Side-chain replacements in a minibinder against Doc toxin

The target is the death on curing protein, Doc toxin, from Rhodospirillales.

Target sequence: MRKLLVTTPAQSDLSNIHSYTQEHYGFLGAKAYDVVLKQALLDLRDDPYRPGSKERPEIDGNIRSYHTSFSRERAGSGVKSPRHFVLYFLPHDDEVVISRILHDSCDLPRHIPVRHIKQAKKFTRNHSSKGKSHER

Starting binder sequence: QSLKELLNDSNLRKLAQSPDPRTRRALVRGILREVNEAEEMSEAEKRRYRARLARVARGEPPAQ

All structures and outcomes here come from computed predictions, not from measurements.

Binder residue L6 sits in a loop, where it grazes the target's H18, Q22 and F27. What does the replacement L6N do to the starting design?

Result: The modelled interface improves, and this variant becomes the template, the best design so far on which later variants are built. N6 hydrogen-bonds to target Q22 and rests against F27, as binder L7 and I31 now do too. Binder L27 trades target K31 for S77, and binder R33 stops packing against target K38. The amide probably helps by offering Q22 a polar partner, which leucine cannot.

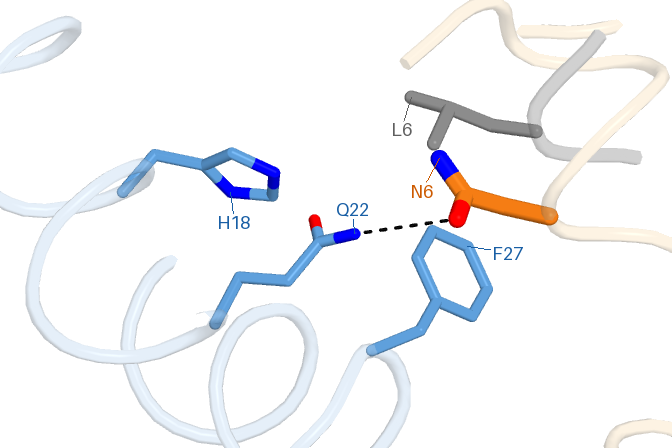
L6N beside target H18, Q22 and F27, with the old side chain gray, the new one orange and target residues blue. Throughout, dashed lines are the polar contacts of just the one model drawn; the discussion ignores those that don't recur across predictions.

In the binder, K14 of helix 1 lies against target L28, while R22 of helix 2 just brushes target G76. How does K14H+R22A fare?

Result: It comes out far behind in the prediction, with no reliable placement on the target. A rigid histidine ring may cover L28 less well than lysine's flexible chain, but the two replacements cannot be judged separately.

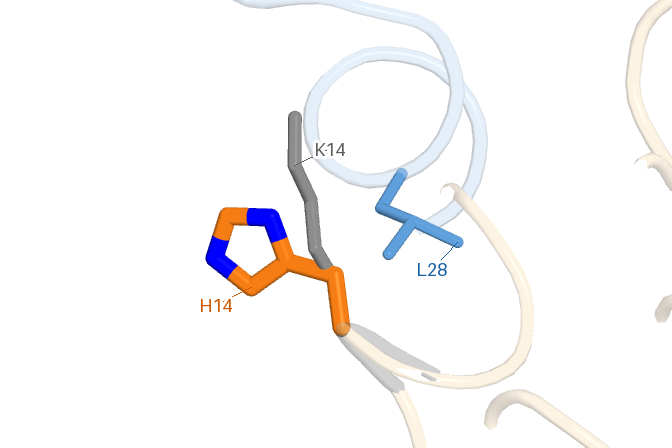
K14H near target L28, with the variant overlaid on the template's pose.

On binder helix 2, A26 touches target S77, and I31 touches target F27 and K31. What follows from A26H+I31M?

Result: The modelled interface deteriorates sharply, and the binder's position becomes uncertain. Histidine may be too large beside the target loop, or methionine may lose the fit of the branched isoleucine.

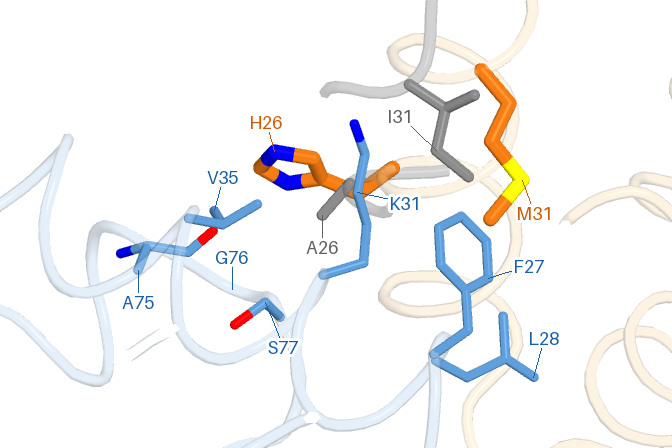
A26H+I31M among target residues including F27, K31 and S77.

N11, on binder helix 1, rests against the ring of target F27. What happens when N11F puts another aromatic ring there?

Result: The variant falls far behind in the prediction and has no trustworthy pose. Although aromatic rings often pair well, the space that holds asparagine may be too tight for phenylalanine.

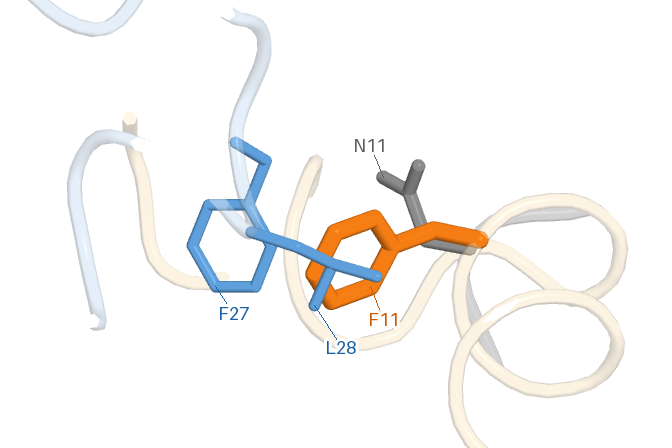
N11F near target F27 and L28, superimposed on the template's pose.

The binder's loop residue Q1 lightly touches target Q22, and its R22 lightly touches target G76. How does Q1H+R22S compare with the template?

Result: It comes out behind in the prediction. H1 forms a hydrogen bond to target S19 and binder L27 regains target K31, but binder A26 and L27 both lose target S77. The looser contact with that target loop may outweigh a bond at the chain's tip, though neither replacement is isolated.

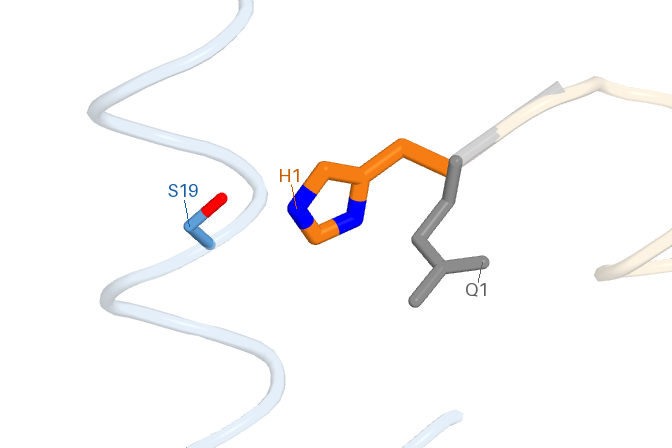
Q1H near target S19, with the template overlaid on the variant's pose.

L27, on binder helix 2, nestles against target A32 and S77. What is the effect of L27R?

Result: The modelled interface deteriorates greatly, leaving no dependable pose. The site probably favors a compact nonpolar side chain, and arginine would also bring positive charge close to target K31.

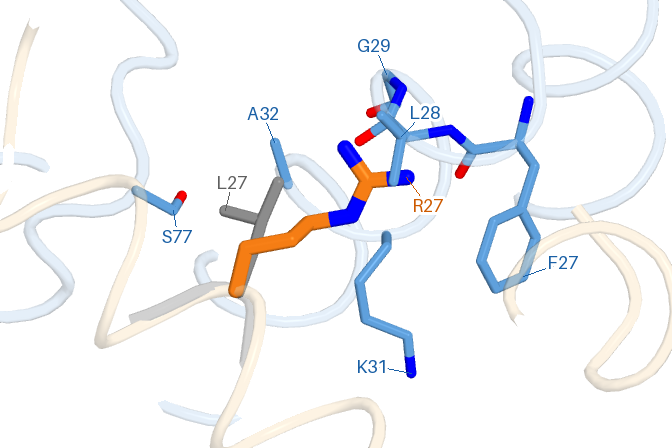
L27R on the template's pose, with target residues including K31, A32 and S77.

L15, on binder helix 1, makes a hydrophobic contact with target L28. How does the larger side chain of L15F do?

Result: The prediction puts it far behind, and the binder is no longer placed with confidence. Both residues are hydrophobic, so size or shape is the likely problem.

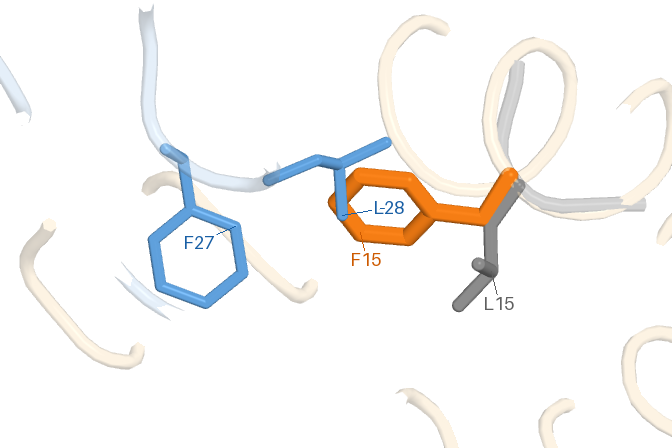
L15F beside target F27 and L28, overlaid on the template's pose.

Binder K14 lies against target L28, and G30 on binder helix 2 scarcely reaches target K31. What does K14Q+G30A do?

Result: The modelled interface improves greatly, and the template now carries L6N+K14Q+G30A. Q14 keeps the L28 contact and A30 packs against K31, while binder A26 loses target S77. Alanine's methyl group may fill a small gap beside the lysine's carbon chain, and alanine favors a helix more than glycine does. Glutamine may contribute too, so the gain belongs to the pair.

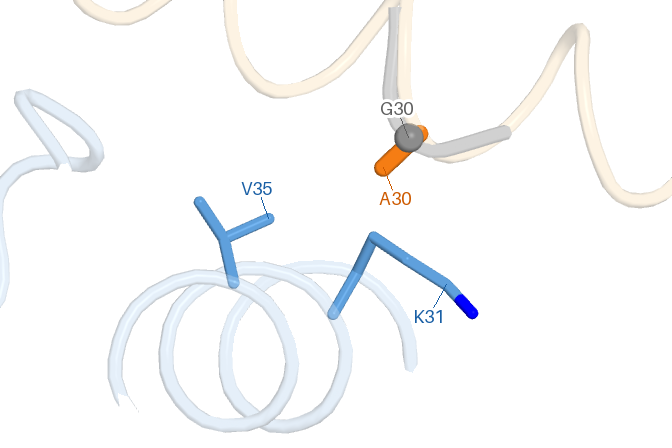
G30A beside target K31 and V35.

Q17, on binder helix 1, has no consistent contact with the target. Does Q17R make a difference?

Result: The prediction is essentially unchanged, and the template keeps Q17. Arginine finds no lasting partner either, which probably explains why its added charge matters so little.

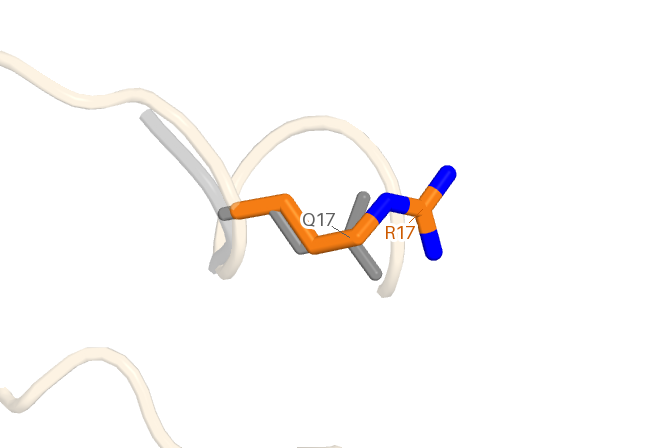
Q17R, with no target residue near enough to be drawn.

Binder N6 hydrogen-bonds to target Q22 and touches F27, while binder L15 meets target L28. Where does N6R+L15F land?

Result: It lands far behind in the prediction, without a credible pose. L15F alone has a similar effect on the previous template and could account for this, so little can be inferred about arginine at position 6.

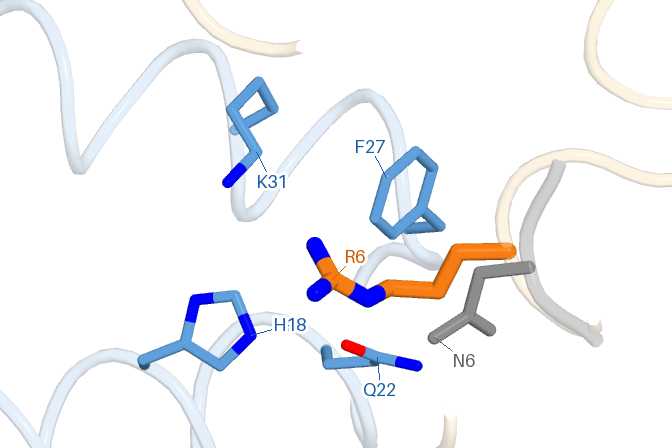
N6R on the template's pose, near target H18, Q22, F27 and K31.

The binder's loop residue L7 leans on target F27, and in this template binder R22 hydrogen-bonds to the backbone of target E73. What comes of L7E+R22N?

Result: The modelled interface deteriorates severely, and no pose is reliable. Glutamate would put charge against a nonpolar ring, and asparagine is probably too short to reach E73. Either or both could be responsible.

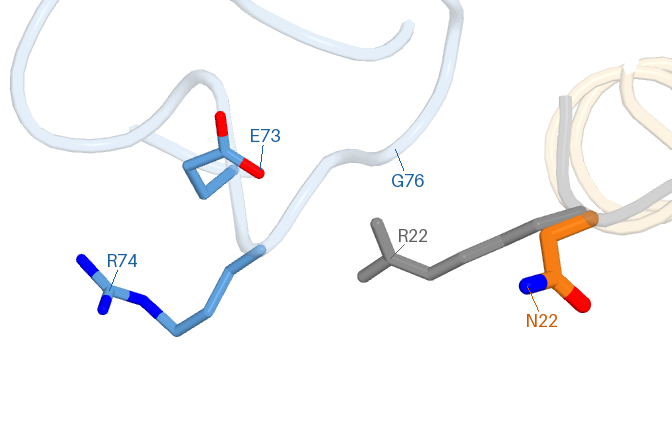
R22N near target E73, R74 and G76, superimposed on the template's pose.

Binder N11 touches target F27, and binder L27 now sits against target K31 and A32. How does N11Y+L27E perform?

Result: This variant comes out far behind in the prediction, with its placement uncertain. It echoes N11F and L27R, suggesting that a large ring fits poorly at 11 or that charge of either sign is unwelcome at 27. The possibility of pairing glutamate with K31 does not rescue it.

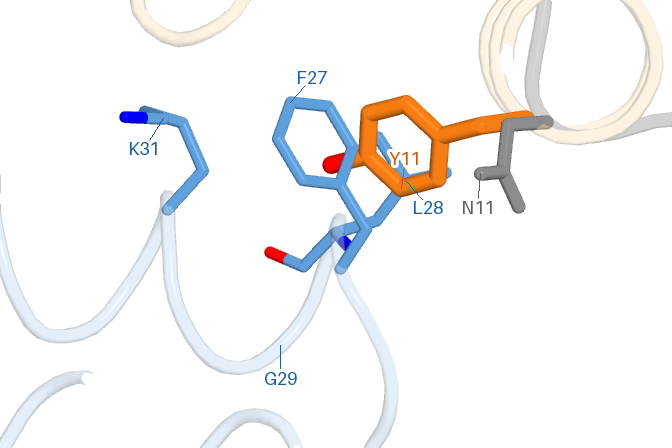
N11Y on the template's pose, beside target F27, L28, G29 and K31.

Binder N6 engages target Q22 and F27, and binder A30 fits against target K31. What happens with leucine at both positions, N6L+A30L?

Result: The modelled interface deteriorates steeply, and the binder has no clear pose. Leucine at 6 cannot hydrogen-bond to Q22, but the starting design holds a pose with it, so crowding at position 30 is a plausible further cause.

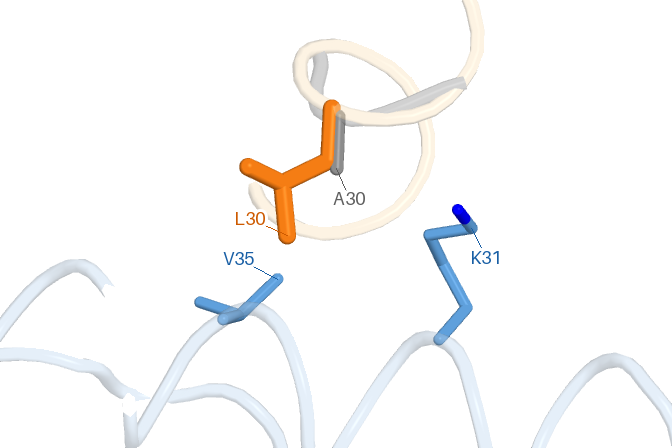
A30L near target K31 and V35, overlaid on the template's pose.

L3, in the binder's opening loop, contacts target F27, and E34 on binder helix 2 forms a salt bridge with target K31. What does L3Y+E34Q bring?

Result: It drops far behind in the prediction and cannot be placed reliably. Glutamine has roughly glutamate's shape but lacks the charge for a salt bridge, while tyrosine adds bulk near F27. The share of each replacement is unknown.

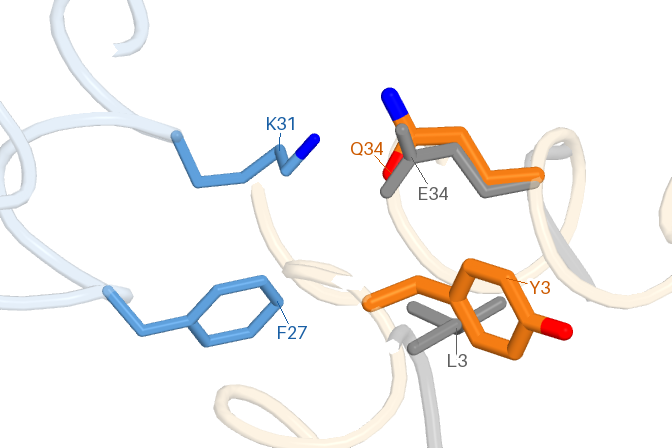
L3Y+E34Q with target F27 and K31, shown on the template's pose.

Binder N6 lies against target F27, with its hydrogen bond directed to target Q22. How does N6M compare?

Result: The modelled interface deteriorates by a wide margin. M6 still touches F27 and binder A26 regains target S77, but the bond to Q22 is gone. This supports the inference that position 6 benefits from a polar partnership that nonpolar packing does not replace.

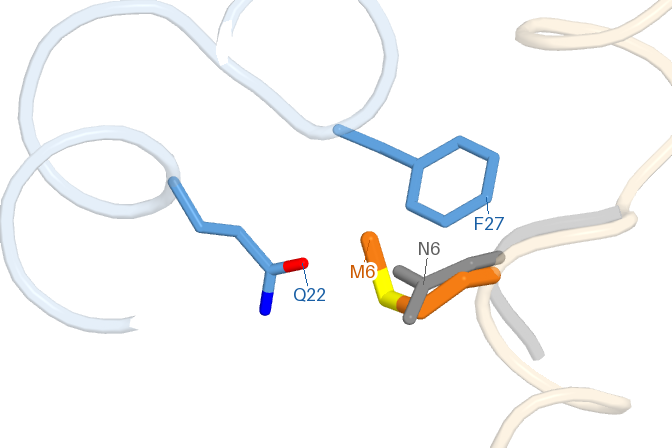
N6M beside target Q22 and F27.

Binder L15 meets target L28, and binder E34 pairs with the opposite charge of target K31. What is the outcome of L15F+E34I?

Result: The prediction leaves it far behind, with no convincing pose. Isoleucine cannot form the salt bridge, but L15F is already damaging alone, so this variant does not establish how much E34 matters.

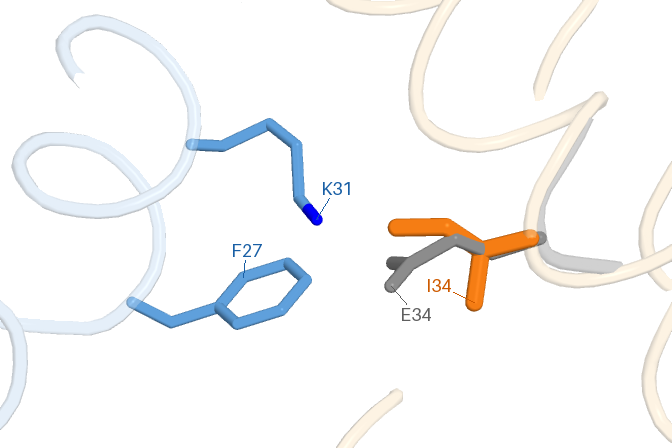
E34I near target F27 and K31, superimposed on the template's pose.

Binder N6 and N11 both contact target F27, and N6 also bonds to target Q22. How does the design respond to N6L+N11D?

Result: The modelled interface deteriorates heavily, and the pose is in doubt. Leucine gives up the hydrogen-bonding group, while aspartate keeps asparagine's size but brings a charge that may be costly to bury beside F27. Since leucine at 6 permits a pose elsewhere, N11D probably adds to the loss.

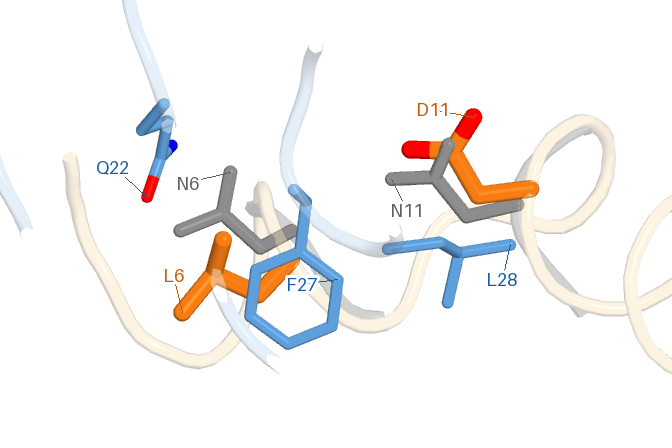
N6L+N11D on the template's pose, with target Q22, F27 and L28.

Binder N6 contacts target Q22 and F27, and binder Q14 contacts target L28. What happens when N6L+Q14K restores both starting residues while keeping A30?

Result: The variant comes out behind in the prediction. L6 lies against F27 and K14 against L28, but the Q22 hydrogen bond is missing, which probably contributes to the decline. G30A alone therefore does not match the template. The contacts do not explain why this loss is smaller than that of N6M.

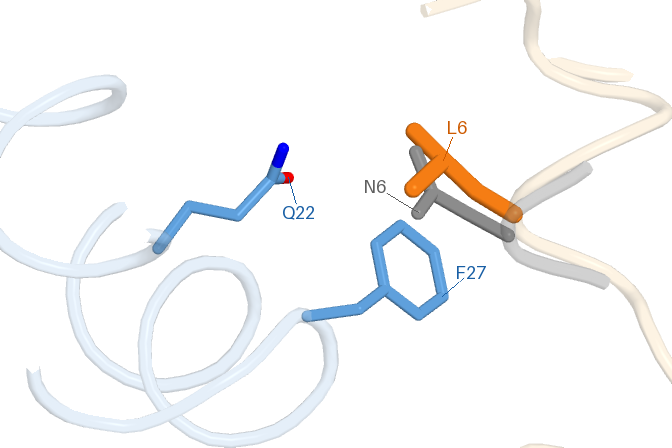
N6L beside target Q22 and F27.

The best design overall is L6N+K14Q+G30A. It comes out far ahead of the starting design in the prediction, and its interface is modelled with confidence.

Final binder sequence: QSLKENLNDSNLRQLAQSPDPRTRRALVRAILREVNEAEEMSEAEKRRYRARLARVARGEPPAQ

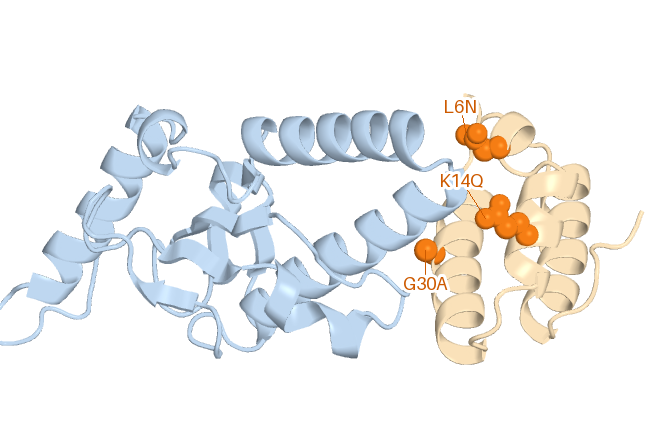
The whole final complex, with the target pale blue, the binder pale orange and side chains that differ from the start as orange spheres.

The predictions favor a binder that fits closely around the target's helical residues F27, L28, K31 and A32. Binder L3, N6, L7, N11 and I31 surround target F27, binder Q14 and L15 cover target L28, and binder L27 lies on target K31 and A32. The favored side chains are aliphatic at 3, 7, 15, 27 and 31, with a small neutral amide at 11. Glutamine at 14 and alanine at 30 are favored as a pair.

Around this patch, the predictions favor well-placed polar partners, most clearly asparagine at 6 for target Q22. The best design also has binder R22 reaching the backbone of target E73, binder T23 against target S77, and binder E34 paired with target K31, although no variant isolates their individual worth.

The clearest things to avoid, by these predictions, are phenylalanine at 11 or 15, arginine at 27 and methionine at 6. Paired replacements warn less firmly against negative charge at 7, 11 or 27, extra bulk at 3, 26 or 30, and removing the charged side chains at 22 or 34. Although this target presents a hydrophobic patch, its modelled interface favors modest side chains that fit over larger hydrophobic ones.